The target is a plasmid stabilization system protein.

Target sequence: MAFRLTPQAEMDIEEIASFIAVDSPSAAAGWYEKMLRRCRRLGEMPGLGVSRPEVRGGLRSLAAGNSLILYRQAADGAAEIVRVVHGARKWQDLLDG

Starting nanobody, numbered sequentially along the chain: QLQLVESGGGLVQAGGSLRLSCTASGFTPSMGWFRQGPGKEREFVASISRTGGTTYYADSVKGRFTISRDNAKNTLYLQMNSLKSEDTAVYYCAAIRFRRGYPYMRPSDVIYWGKGTRVTVSS

Backbone model:
């Protein structure tokens, strides 16, 4: 199955990649490529991550280096990437809705 | 350490078209075009997200200019149609720090600037 990004997740990825690129375009490239590979794997294997019912029913997470991918399996079977969080910040506050 | 090199500038008559290109030496996040006319401040023209899914245009060019990118070639494009004499400027390619909620990019949002390419529109 495929994956898709919510507008929020797309913006998260853009913000993180551009932040890393300030110091190192090559590090940003590595991060971006790894992130897309992880998202693609979630499309192939939606059960790969950890269930997070304590936050929201149906929500799952997958660690990707220093980043966390928050996703769900959409009704059509695709992996829907809801948010991408970088570092050890409190990501629970990012799910308003 | 990222290098941005513009090309495609030149002399064109009003009503004409030009296509600018910008080749990056490496990975680029959001990208954009700025321009500086004679005696003016550098101003925003257009921007595009890395995925190409989000674009913004200055009101003065909306409907006439189209920004696009080809990430496989590390290249940013600006198709300029229906050119006017007021479009005369040096055009700069830029790699931009993306911050949501700011659709108009300012020069202070730029991480890396290109060298510029001159566009002259004669009447």
């Amino acid at each position: 199955m495929a994956f898709r990004l919510t507008p929020q997740a797309e913006m998260d990825i853009e913000e993180i990649a551009s932040f890393i690129a300030v110091d190192s375009p090559s590090a940003a490239a590595g991060w971006y490529e790894k992130m897309l590979r992880r998202c693609r794997r979630l499309g192939e294997m939606p059960g790969l991550g950890v269930s997070r019912p304590e936050v929201r029913g149906g929500l799952r997470s997958l660690a990707a280096g220093n980043s966390l991918i928050l996703y769900r399996q959409a009704a059509d079977g695709a992996a829907e990437i809801v948010r991408v969080v970088h570092g050890a910040r409190k990501w629970q506050d990012l799910l308003d809705g | 350490q990222l290098q941005l090199v513009e090309s495609g500038g030149g002399l064109v008559q009003a009503g004409g078209s030009l296509r600018l290109s910008c080749t990056a030496s490496g990975f680029t996040p959001s990208m954009g075009w700025f321009r500086q006319g004679p005696g003016k401040e550098r101003e925003f023209v257009a921007s595009i997200s890395r995925t190409g899914g989000t674009t913004y245009y200055a009101d003065s060019v909306k409907g006439r200019f189209t920004i696009s990118r080809d990430n496989a070639k590390n290249t940013l494009y600006l198709q300029m149609n229906s050119l006017k004499s007021e479009d005369t400027a040096v055009y700069y390619c830029a790699a931009i720090r993306f911050r949501r909620g700011y659709p108009y990019m300012r020069p202070s949002d730029v991480i890396y600037w290109g060298k510029g390419t001159r566009v002259t529109v004669s009447s």

Every structure and binding effect described here is computed rather than measured.

If you tried S30N in the binder, what outcome for binding would you anticipate?

Prediction: A decline. Binder S30 hydrogen-bonds to target E14, whereas asparagine hardly grazes it, and binder P29 also loses contact with target A21. Asparagine seems to give up an interaction without supplying another. The starting nanobody remains the working design.

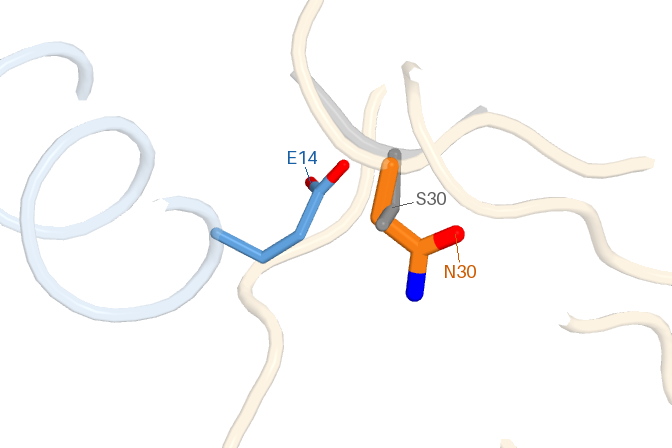
S30N beside target E14, with the old side chain gray, the new one orange and target residues blue. Here and below, any dashes link polar atoms that lie close in one sampled model; the text counts only contacts that most of the models share.

Does the F27R/R100Q candidate gain or lose affinity compared with the working design?

Prediction: It loses a great deal of affinity. Binder F27 normally rests against target A17, A28, A29 and Y32, while binder R100 forms salt bridges with target D12 and E15. The candidate cannot be placed reliably on the target. Putting charge on a hydrophobic patch and removing it from an acidic one could both contribute.

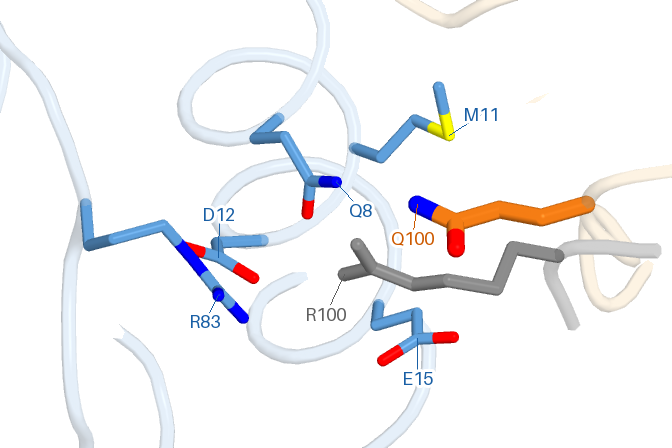
R100Q overlaid on the earlier pose, with target Q8, M11, D12, E15 and R83.

What would you expect P29A to do to the strength of binding, if anything?

Prediction: Probably strengthen it. Proline lies against target S18 and A21, while alanine sits against A17 and S18 on the same helix. Binder R100 adds packing against target E15, though binder Y112 loses its hydrogen bond to the target A21 backbone. The smaller, less constrained residue may let the loop settle more comfortably. P29A joins the working design.

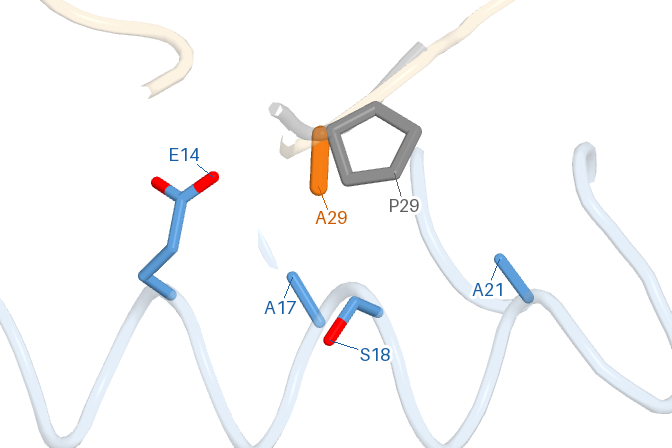
P29A with target E14, A17, S18 and A21.

Does S30D/I111L leave binding unchanged?

Prediction: No, binding goes down sharply. In the working design, S30 hydrogen-bonds to target E14 and binder I111 touches target V22, but the candidate has no dependable bound arrangement. Repulsion between the new aspartate and E14 is plausible, although the leucine's share cannot be separated out.

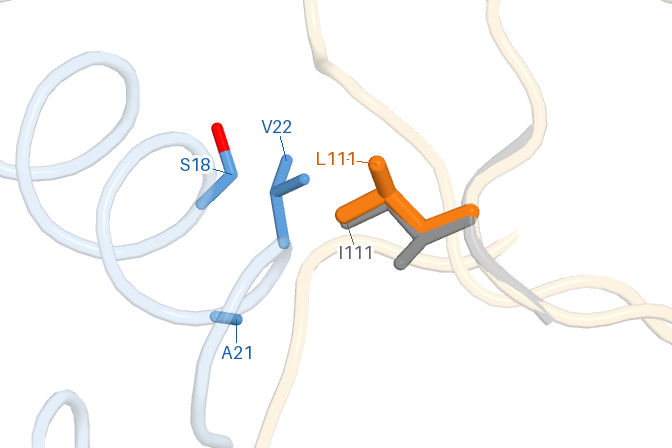
I111L overlaid on the earlier pose, with target S18, A21 and V22.

Could you help me understand the effect of I111Y on how well the binder recognises the target?

Prediction: Recognition improves. Isoleucine touches only target V22, whereas tyrosine covers both A21 and V22, suggesting that a broad ring suits these small hydrophobic side chains. Binder R97 also gains contact with V22, while binder Y112 leaves target P25. I111Y is carried forward.

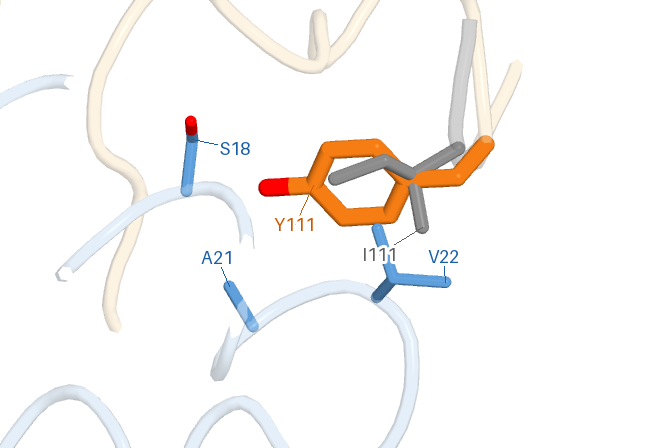
I111Y with target S18, A21 and V22.

If you tried R50E, what would you anticipate for binding?

Prediction: A steep decline. Both side chains pack against target Y32, and the backbone hydrogen bond to target E14 survives, so these contacts do not explain the loss. The binder does shift, however, perhaps because a negative charge now replaces a positive one near the acidic E14. R50 stays.

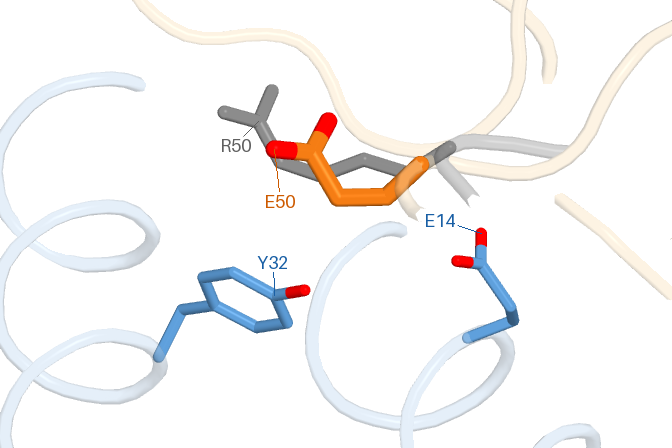
R50E with target E14 and Y32.

Does R97M/Y111L gain or lose affinity relative to the working design?

Prediction: It loses affinity heavily. Binder R97 lies against target F19 and V22, but methionine only brushes S18 and V22. Leucine at binder position 111 keeps target V22 and trades A21 for S18. Binder A29 also loses its packing, and binder F98 its backbone hydrogen bond to target S18, so the pair seems to loosen the wider interface.

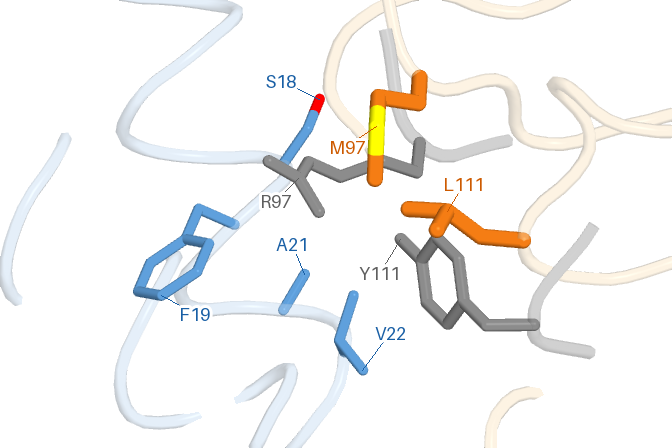
R97M/Y111L with target S18, F19, A21 and V22.

What, if anything, would you expect R50H/F98L to do to binding strength?

Prediction: Probably weaken it. Histidine preserves the contacts of binder R50 with target E14 and Y32. Binder F98, however, spans target M11, E14 and E15 and hydrogen-bonds through its backbone to S18, and leucine retains only M11. That points toward the lost ring, though neither swap is tested alone.

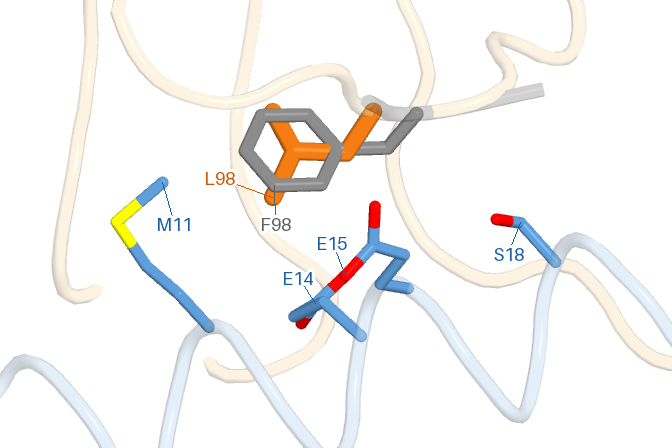
F98L with target M11, E14, E15 and S18.

Is binding unchanged by S30E/R50P?

Prediction: No, binding falls greatly, and no convincing complex emerges. Binder S30 and R50 both hydrogen-bond to target E14 in the working design. Glutamate brings a like charge toward that residue, while proline removes a positive charge and restricts the backbone. Either could be damaging.

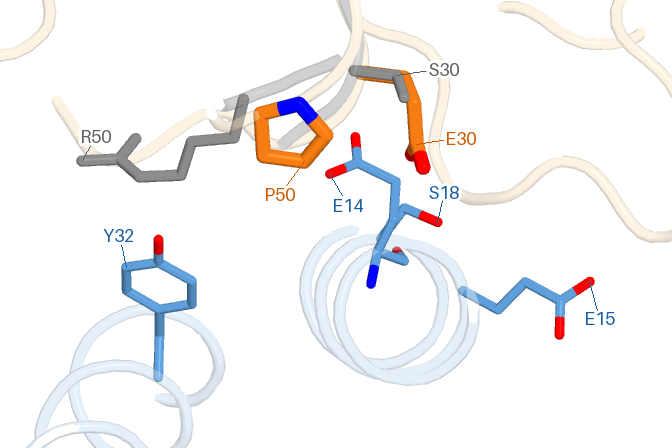
S30E/R50P overlaid on the earlier pose, with target E14, E15, S18 and Y32.

How does R97N/F98P affect the binder's recognition of the target?

Prediction: Recognition suffers. Asparagine touches target S18 in place of F19 and V22, and proline keeps only target E14 out of the phenylalanine's broad footprint. New hydrogen bonds link binder S49 to target E10 and the binder I96 backbone to target S18, but they apparently cannot make up for the lost packing.

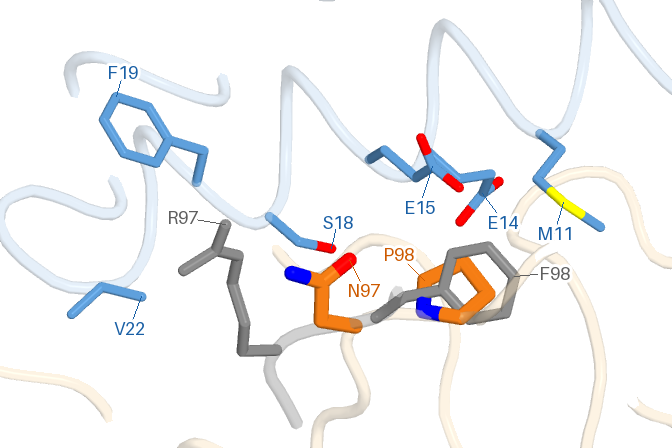
R97N/F98P with target M11, E14, E15, S18, F19 and V22.

What outcome for binding would you anticipate if you tried A29N?

Prediction: A decline. Asparagine keeps alanine's contacts with target A17 and S18 and adds a hydrogen bond to target E14, yet binder F27 loses touch with A17. The larger side chain may disturb neighbouring packing by more than the new bond is worth. The working design keeps alanine.

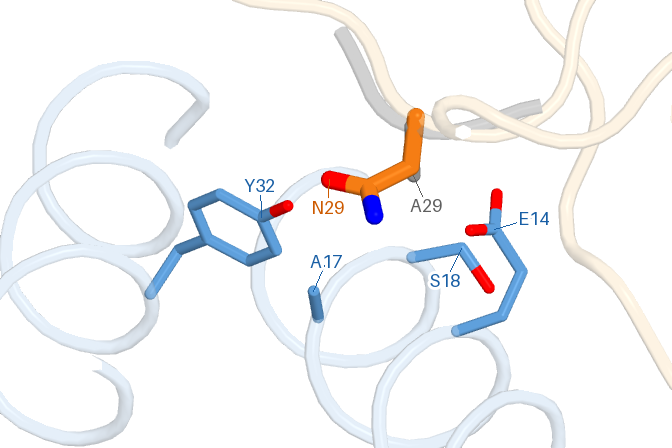
A29N with target E14, A17, S18 and Y32.

Compared with the working design, does S30Y/S49I gain or lose affinity?

Prediction: It gains affinity. Tyrosine keeps the backbone hydrogen bond to target E14 and replaces serine's side-chain bond with packing. Isoleucine touches E14, as binder S49 does. Binder T51 gains a hydrogen bond to target Y32, while binder R97 loses target V22 and binder R100 loses its backbone bond to target E15. Larger uncharged side chains may enclose E14 better, but the credit belongs to the pair. Both swaps are kept.

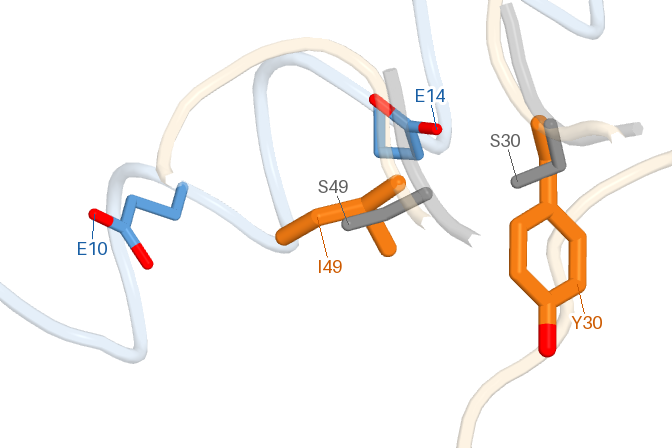
S30Y/S49I with target E10 and E14.

Would you expect P103R to do anything to the strength of binding?

Prediction: Probably nothing. Neither proline nor arginine makes lasting contact with the target, so the added charge seems to have no partner. Binder R97 loses contact with target F19 at no evident cost. The swap is not adopted.

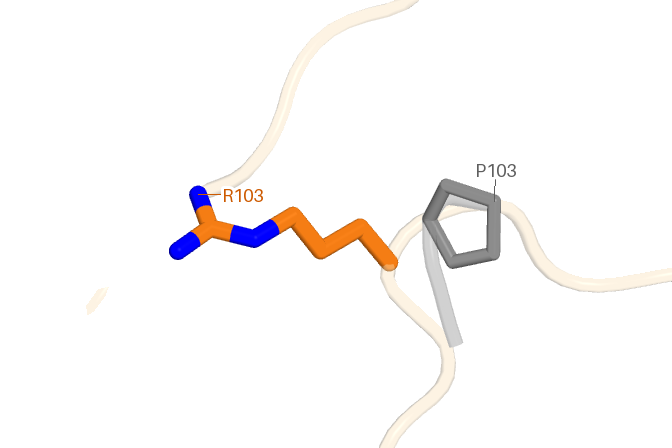
P103R, with no target residue near enough to draw.

Does A29H/R97L leave binding as it is?

Prediction: No, binding drops steeply. Histidine exchanges alanine's contacts with target A17 and S18 for E14 and Y32, hydrogen-bonding to E14. Leucine meets target P25 instead of F19. Binder F27 loses target A17, and binder Y30 stops packing against E14. Crowding at binder position 29 is a possible cause, though R97L may contribute.

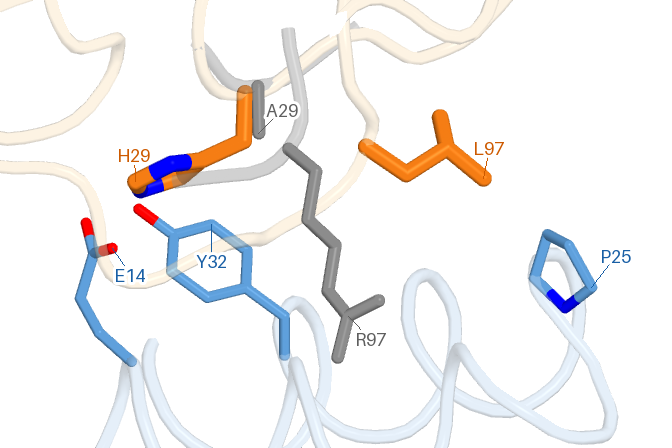
A29H/R97L with target E14, P25 and Y32, the old binder overlaid on the new pose.

Could you explain the effect of Y104E on recognition of the target?

Prediction: Recognition looks essentially the same. Neither side chain engages the target consistently, which may be why a negative charge is tolerated here. Binder R97 switches from target F19 to V22. The working design retains Y104.

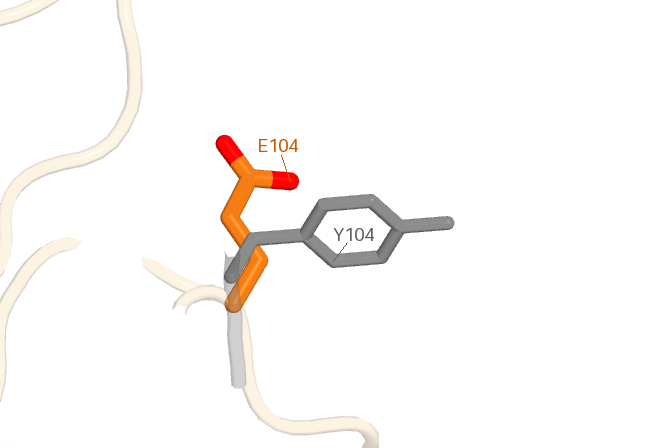
Y104E, with no target residue close enough to show.

If you tried A29K, how would you expect binding to respond?

Prediction: A large decline. Alanine fits against target A17 and S18, whereas the lysine candidate finds no reliable placement. Even with acidic target residues nearby, a long, positively charged side chain appears to be too much for this spot.

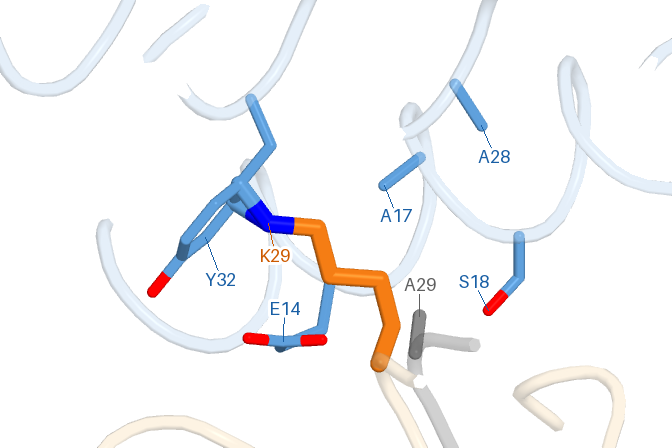
A29K with target E14, A17, S18, A28 and Y32.

Does the A29E/I49H candidate gain or lose affinity?

Prediction: It loses affinity by a wide margin. Binder A29 ordinarily touches target A17 and S18, and binder I49 touches target E14, but this candidate's position is too uncertain to assign contacts. Glutamate may both crowd the helix and repel E14, while the histidine's role is unresolved.

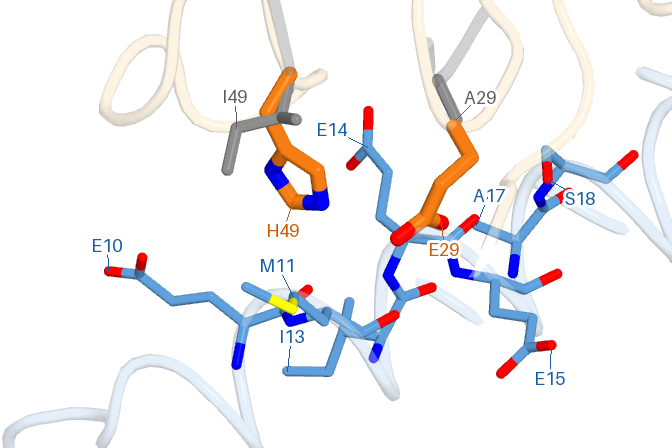
A29E/I49H overlaid on the earlier pose, with target residues including E10, E14, A17 and S18.

What would you expect R100Y to do to binding strength, if anything?

Prediction: Probably weaken it. Tyrosine keeps contact with target M11 and adds packing and a hydrogen bond with target Q8, but gives up the salt bridges to target D12 and E15. Charge pairing appears to matter more, even though the arginine sits near the target's positive R83. R100 stays.

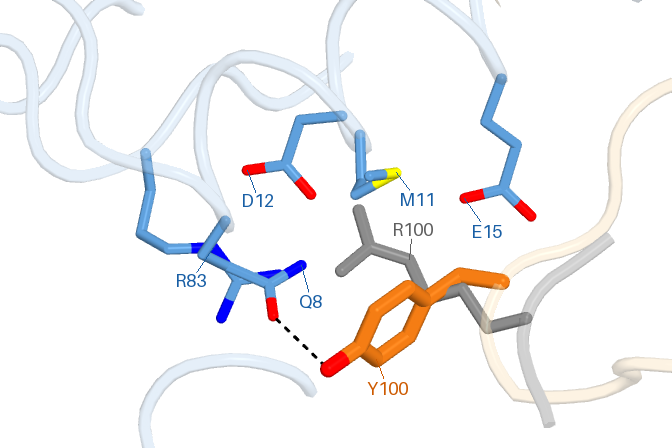
R100Y with target Q8, M11, D12, E15 and R83.

Which design comes out best overall?

Prediction: The one carrying P29A/S30Y/S49I/I111Y, which is expected to bind far better than the starting nanobody and has a confidently modelled interface.

Final sequence: QLQLVESGGGLVQAGGSLRLSCTASGFTAYMGWFRQGPGKEREFVASIIRTGGTTYYADSVKGRFTISRDNAKNTLYLQMNSLKSEDTAVYYCAAIRFRRGYPYMRPSDVYYWGKGTRVTVSS

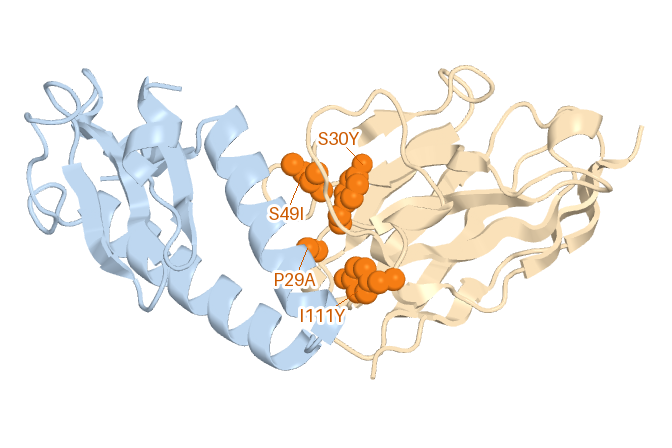
The whole final complex, with the target pale blue, the binder pale orange and side chains that differ from the start as orange spheres.

What does this target want from a binder?

The predictions favor aromatic side chains along its helices: binder F27 against target A17, A28, A29 and Y32; binder F98 across target M11, E14 and E15; and binder Y111 over target A21 and V22. They also favor positive charge near the acidic stretch, with binder R100 bridging target D12 and E15 and binder R50 beside target E14. Binder Y30 and I49 do well together around E14, and binder position 29 does best with a small alanine. Keeping binder R97 is prudent, although its replacements are only tested alongside other swaps.

The predictions argue against larger side chains at binder position 29, acidic residues near target E14, and trading broad packing or salt bridges for an extra hydrogen bond. The swaps at binder positions 103 and 104, which lack steady contact with the target, offer no expected gain.